Shaping a nanobody to the helical face of a DUF1617 protein

The surface this nanobody covers is built mostly from helices, with exposed hydrophobic side chains set among polar and charged ones. It belongs to the target, a DUF1617 family protein from Carnobacteriaceae, and the sequence shown may be just one domain of that protein.

Target sequence: MKNYEIANINGVLMELLDQPIKGKLKFKLFKLKVELENKLKVVSETLKDVEDEEERTEIINEEQEVSFETFEESDLENLELSIRQLSALQPILKGEC

Starting nanobody: QVQLAESGGGLVQAGGSLRLSCAASGRLSDFNAAGWFRQAPGKERDFVAGIDIIFRNTYYADSVKGRFTITRDNYKNTLYLQMDSLKPEDTAVYYCKGDNGFNYGSPSGGVWGQGTLVTVSS

The predicted pose of the binder on its target:
Amino acid sequence: MKNYEIANINGVLMELLDQPIKGKLKFKLFKLKVELENKLKVVSETLKDVEDEEERTEIINEEQEVSFETFEESDLENLELSIRQLSALQPILKGEC
Amino acid sequence: QVQLAESGGGLVQAGGSLRLSCAASGRLSDFNAAGWFRQAPGKERDFVAGIDIIFRNTYYADSVKGRFTITRDNYKNTLYLQMDSLKPEDTAVYYCKGDNGFNYGSPSGGVWGQGTLVTVSS
Repeated sequence: MKNYEIANINGVLMELLDQPIKGKLKFKLFKLKVELENKLKVVSETLKDVEDEEERTEIINEEQEVSFETFEESDLENLELSIRQLSALQPILKGEC
Repeated sequence: QVQLAESGGGLVQAGGSLRLSCAASGRLSDFNAAGWFRQAPGKERDFVAGIDIIFRNTYYADSVKGRFTITRDNYKNTLYLQMDSLKPEDTAVYYCKGDNGFNYGSPSGGVWGQGTLVTVSS
């Protein structure tokens, strides 16, 4: 998963904080949020010292492995999502078990 | 340690506009994220708007989307909240938050300003 994708997914999760979510999905999203925050912390420490925009672009496009329980499209159907939010969440649907 | 100070609050009529400022004593870029929260009387502190400083993305609570705009000025180390089409429901103490993690939508943790009161009259 690319670093900018990780950041976009984390941002969508922050936008969903006030939405009522069923118990199982809530725990899956919480575990995902924790994992994404841990990955972003490492990237942020690297990016804080980078002033060159080309180097920055390389880093935000680098991939990291993200460990999460696979999400089905039916899980997302229970959420009120904009098209932008749904598009940002696509990478968590690709990790089917 | 970076400190935050809000300004620009006041009394405004419904439909009006107001711009809040949050001045940092150091560099805003020392945070991973920054944002605005608000607390109405008898309520918890709620997320309003946030900026991911690292990845340069902005996020808004549904209740303010399309009406409020968050921006920052790196030269002035200042975070802004432009509030348009104000409603009486927007009346609250507005707080600026700086966060060294990516939990800028939660009232937990972070560095907070003292708050600035916004009152929207009907």

Residues are numbered sequentially along each chain, not by an antibody scheme. Every structure and outcome here is a computed prediction, and no binding has been measured. Each trial makes several swaps in the nanobody and is compared with the current lead, initially the starting design.

The first trial, S29K+N32Q, ranks higher and becomes the current lead. In CDR1, S29 only grazes target K48, whereas the longer K29 lies against it and hydrogen-bonds to its backbone. Q32 keeps the hydrogen bond N32 makes to target S44 but gives up the one to K48. Nanobody F55 and F102 also shift their contacts. The lysine's reach is a plausible source of the gain, though the swaps are not tested separately.

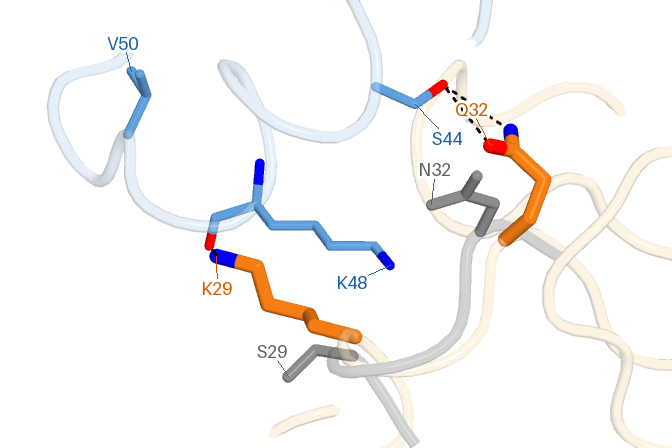
S29K+N32Q beside target S44, K48 and V50, with old side chains in gray, new ones in orange and target residues in blue. Throughout, dashed lines are the polar contacts of just the one model drawn; the text counts only contacts that most of the models share.

K29Q+F102K ranks far lower, and the model cannot place it confidently on the target. In the lead, K29 holds target K48, while F102 in CDR3 rests on target E37 and L40. A lysine at 102 might seem suited to E37, but it probably replaces the ring poorly against the leucine.

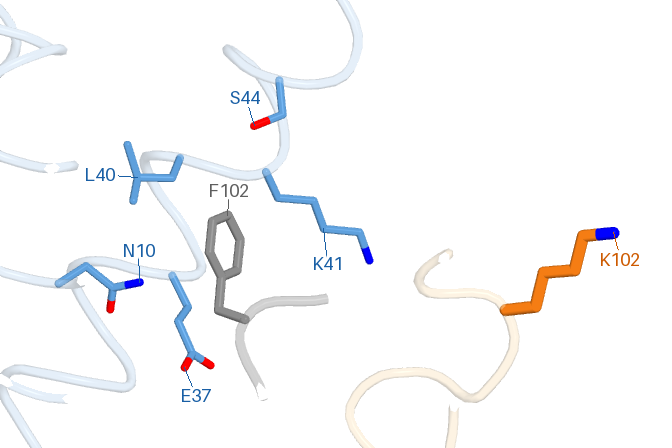
F102K, laid onto the earlier design's pose, with target E37, L40 and K41.

I54V+Y59W+N103D+Y104M also ranks far lower, with no reliable binding pose. I54 in CDR2 ordinarily nestles against target S44, L47 and K48, and valine offers one carbon fewer. Y59 covers target G11, M14 and E15, Y104 also meets M14, and N103 hardly reaches the target. Three packing residues change together, so the cause is unresolved.

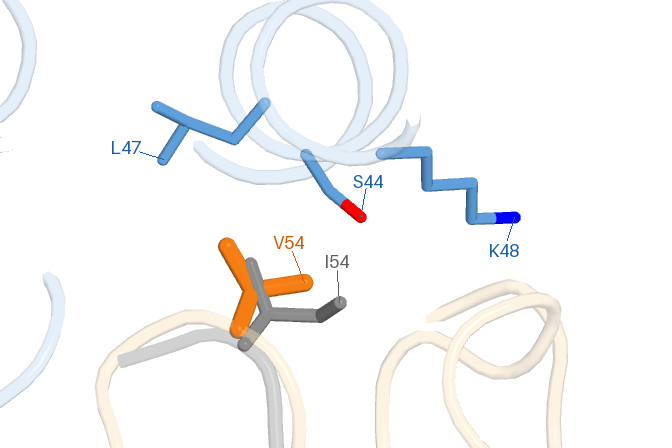
I54V next to target S44, L47 and K48.

With D52N+G105K+P107V+S108G, the design ranks higher, and all four swaps are carried forward. G105 in CDR3 merely brushes target M14 and L17, but K105 forms a salt bridge with target D18. Positions 52, 107 and 108 have no lasting target contact before or after. Nanobody F102 also gains target K41, while D30 loses its bond to target K48 and Y59 leaves target M14. The new charge pair may help, as may changes in loop shape.

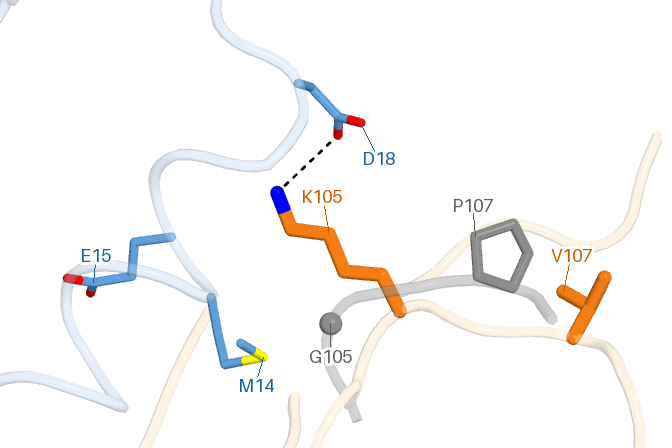
G105K+P107V with target M14, E15 and D18.

F55W+N57S+Y59M+F102R falls far lower in the ranking and yields no trustworthy complex. The lead's F55, in CDR2, sits on a hydrophobic patch of target A7, L40, V43 and L47, and its N57 hydrogen-bonds to target N8. The variant enlarges that ring, shortens the hydrogen-bonding side chain and removes the rings at 59 and 102, plausibly disturbing several supports at once.

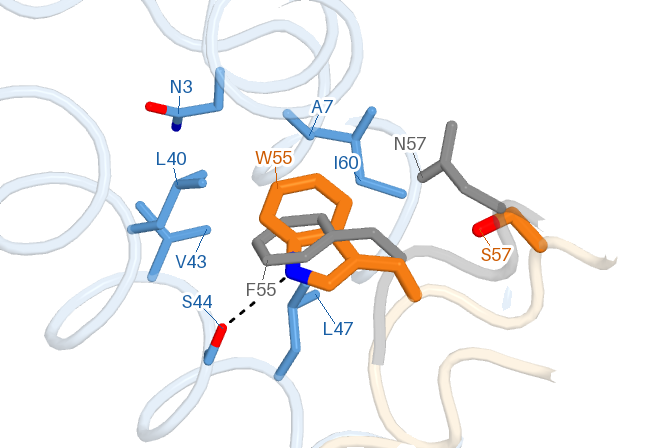
F55W+N57S among target A7, L40, V43 and L47.

Next, K29D+D30S ranks far lower, its position on the target uncertain. D30 contributes little direct contact, but K29 by now hydrogen-bonds to the backbone of target L47, K48 and V50 and pairs with target E51. Backbone carbonyls at the end of a helix suit a positive donor. Aspartate is short, cannot donate those bonds and would repel E51, making it the likelier cause.

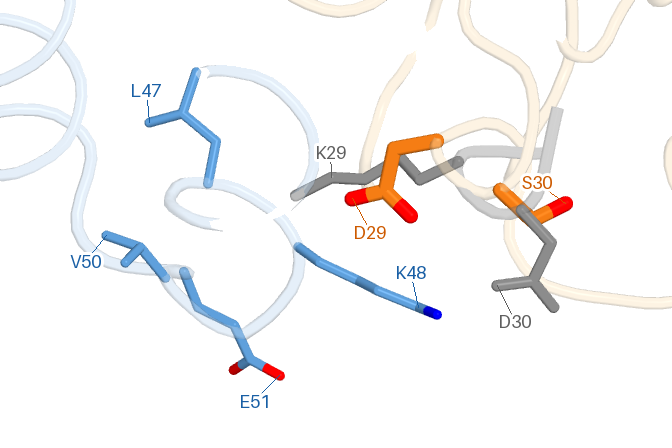
K29D+D30S near target L47, K48, V50 and E51.

F55K+F102R likewise ranks far lower and has no convincing pose. Both phenylalanines bear on target L40 in the lead, F55 from the hydrophobic patch and F102 alongside target E37 and K41. Positive side chains here would probably pay a price for leaving water while losing the rings' broad packing.

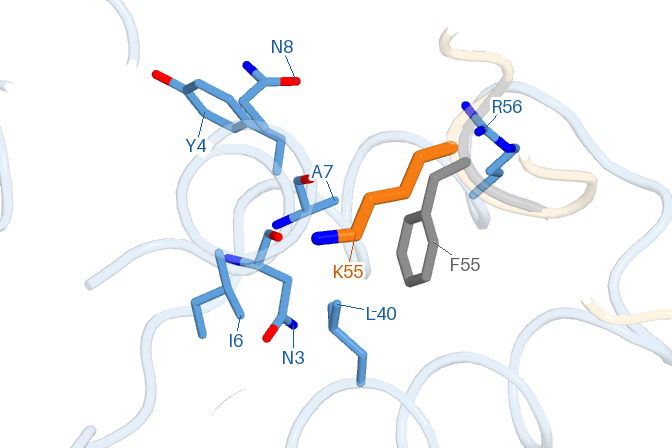
F55K, laid onto the earlier design's pose, with target Y4, A7 and L40.

For K29D+I54V+R56K, the ranking is again far lower and the placement unreliable. Lysine keeps the charge with which nanobody R56 pairs with target E53, but lacks the flat group that can lie against the target's own R56. K29D and I54V have each appeared in a poorly ranked variant already, so little can be concluded about R56K itself.

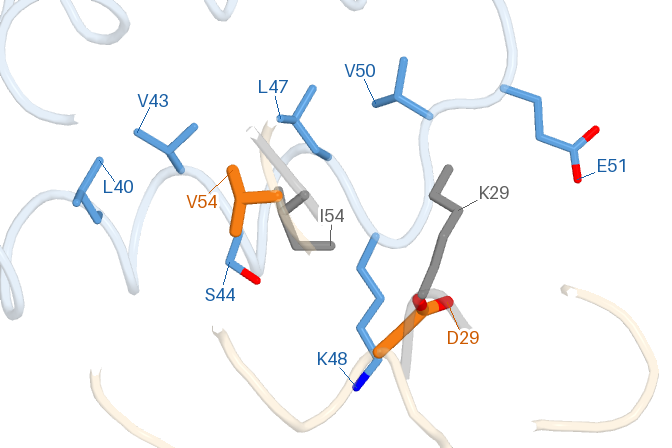
I54V and K29D with target S44, L47, K48 and E51.

R56Y+N57Q ranks lower, so the current lead stands. Y56 still lies against target R56 and removes the closeness of two positive charges, but it forfeits the salt bridge to target E53. Q57 bonds to the backbone of target A7 instead of to N8. The original polar pairings appear to be worth more than relieving the repulsion.

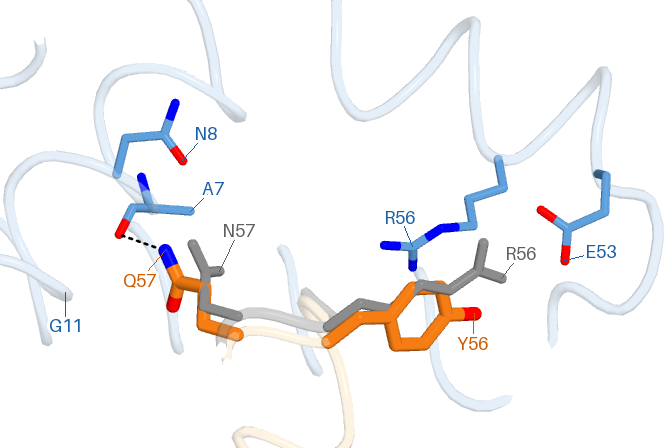
R56Y+N57Q with target A7, N8, E53 and R56.

I54F+F55W+Y59W+F102L comes out far lower, although it retains a modelled pose. F54 and W59 reproduce their predecessors' contacts, and W55 even adds target N3 and I60 and a hydrogen bond to S44. L102 keeps target E37 but loses L40 and K41. That loss may be responsible, or the larger rings may fit awkwardly; extra contacts alone do not secure a better design.

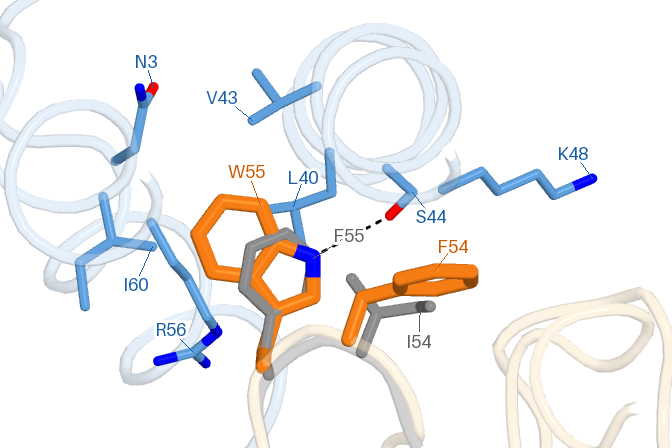
F55W and I54F with target N3, L40, V43, S44 and I60.

F55M+N57H ranks far lower too. M55 keeps target A7 but moves toward Y4 and I60, leaving L40, V43 and L47. H57 preserves the hydrogen bond to target N8 and adds packing, while nanobody K29 and I54 both lose contact with target K48. Since the bond to N8 survives, the vacated hydrophobic patch is the more persuasive explanation.

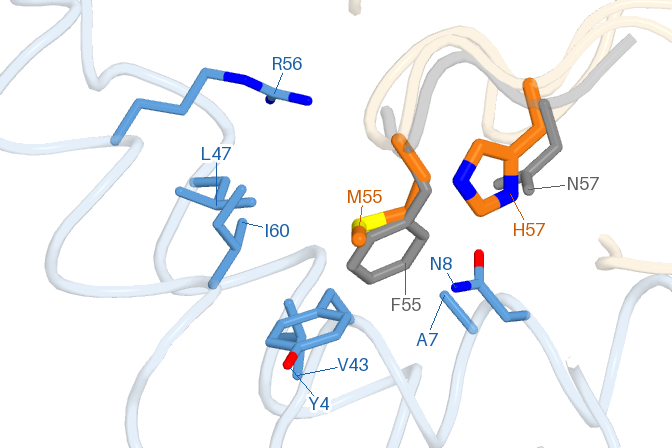
F55M+N57H with target Y4, A7, N8, V43 and L47.

R56D+K105R leaves the design ranked far lower, without a dependable pose. Arginine at 105 could in principle keep the lysine's salt bridge to target D18. Aspartate at 56, however, puts a negative charge where the lead pairs with target E53. That reversal is the stronger suspect, despite the possible attraction to target R56.

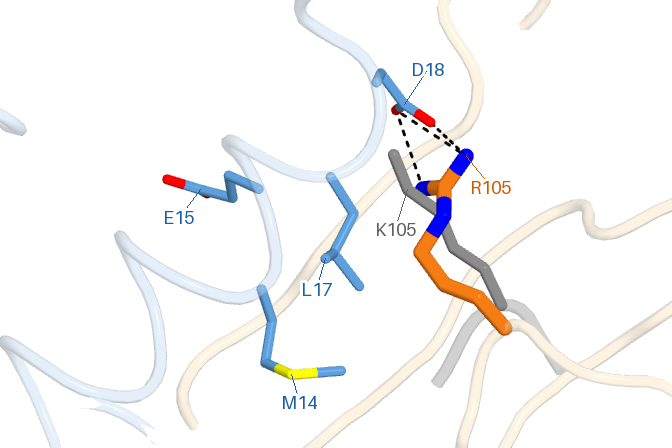
K105R beside target M14, E15, L17 and D18.

F55L+F102D ranks far lower, and no clear binding mode emerges. Leucine stays hydrophobic but offers the patch around target V43 less surface than F55 does. Aspartate replaces the packing of F102 with a negative charge near target E37. Either change could be costly.

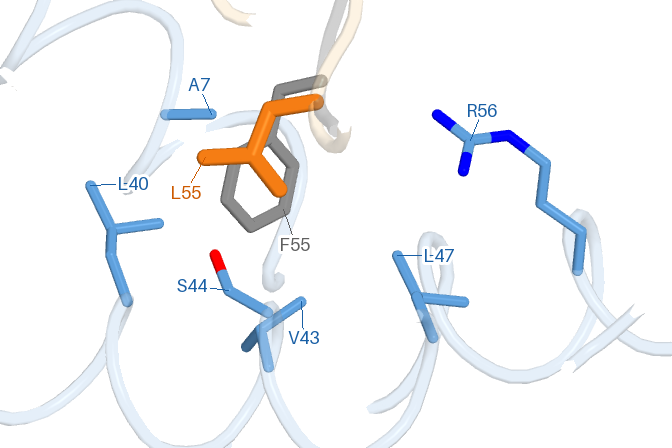
F55L with target A7, L40, V43 and L47.

The combination D30Q+Q32H+N57Y+Y59S also ranks far lower and cannot be positioned with confidence. D30 scarcely meets the target, but Q32 and N57 hydrogen-bond to target S44 and N8, and Y59 covers target G11 and E15. Rings may not reproduce the geometry of those amides, and serine is probably too small to cover the space over the glycine.

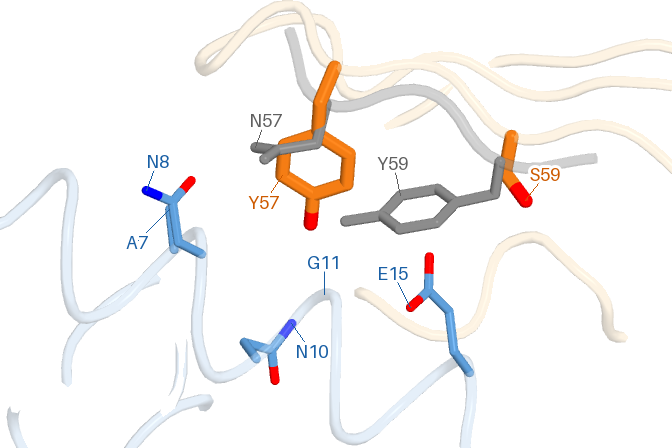
N57Y+Y59S with target N8, G11 and E15.

A33V+T58I+N103D ranks higher and takes over as the current lead. Positions 33 in CDR1 and 58 in CDR2 make no persistent target contact in either form, and D103 leans on target L17 just as N103 does by this stage. Nanobody F102 gains target M14, but the contacts do not really explain the improvement. N103D, earlier part of a poorly ranked group, is evidently tolerated in this setting.

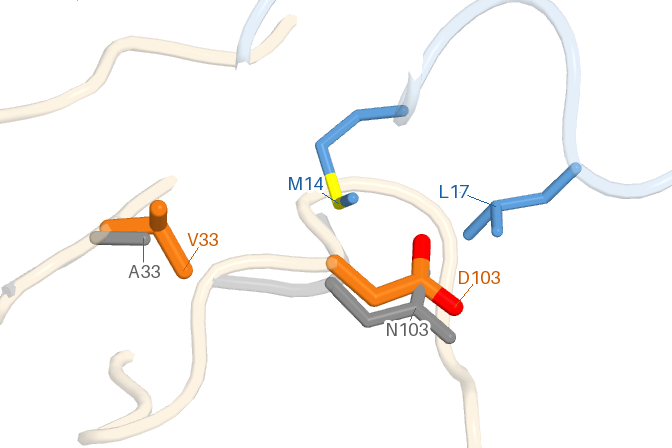
N103D and A33V with target M14 and L17.

K29N+Q32N+N57F+K105Y ranks far lower and is set aside. N29 only skims target K48, losing the lysine's backbone bonds, and nanobody R27 loses its bond to that backbone too, although D30 gains one. N32 bonds to target K48 instead of S44, and F57 packs against target A7 and N8 without the hydrogen bond. K105 has already drifted from its salt bridge, and Y105 is similarly loose. With F55 also slipping off target V43 and F102 off M14, the lost polar anchors may unsettle the packing.

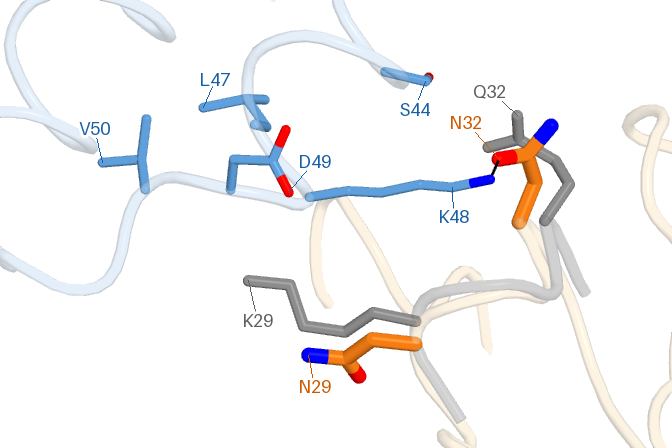
K29N+Q32N with target S44, L47, K48 and V50.

The best design overall is therefore the lead reached with A33V+T58I+N103D, which also carries S29K+N32Q and D52N+G105K+P107V+S108G. It ranks far higher than the start, and its interface is predicted with confidence.

Final nanobody: QVQLAESGGGLVQAGGSLRLSCAASGRLKDFQVAGWFRQAPGKERDFVAGINIIFRNIYYADSVKGRFTITRDNYKNTLYLQMDSLKPEDTAVYYCKGDNGFDYKSVGGGVWGQGTLVTVSS

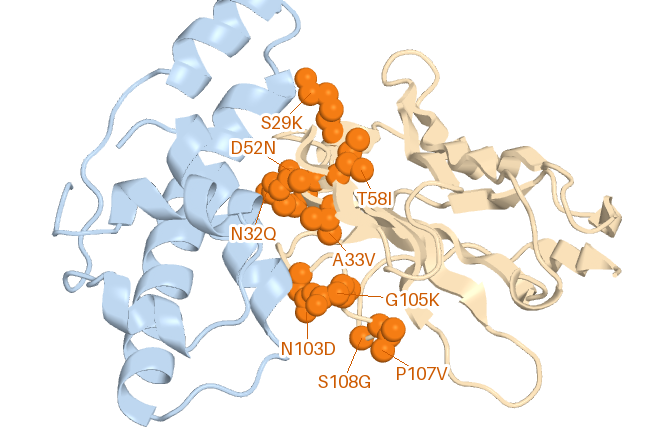
The final complex, with the target in pale blue, the nanobody in pale orange and side chains that differ from the start as orange spheres.

Because swaps always come in groups, the preferences at single positions remain inferences. The predictions favor a hydrophobic center, with nanobody F55 on target A7, L40, V43 and L47, I54 against target S44, L47 and K48, and F102 across target M14, E37, L40 and K41. Nanobody Y59 and Y104 extend the aromatic cover to target E15 and M14, and D103 rests on target L17.

Around that center, they favor long positive side chains: K29 for the target backbone at L47, K48 and V50, R27 for target D49, and R56 for target E53. The amides Q32 and N57 supply hydrogen bonds to target S44 and N8. The case for K105 is weaker, since its salt bridge does not persist. The changes to avoid, on these predictions, are a shorter or acidic residue at 29, loss of the positive charge at 56, and replacement of the phenylalanines at 55 and 102, whether by charged or by other hydrophobic side chains.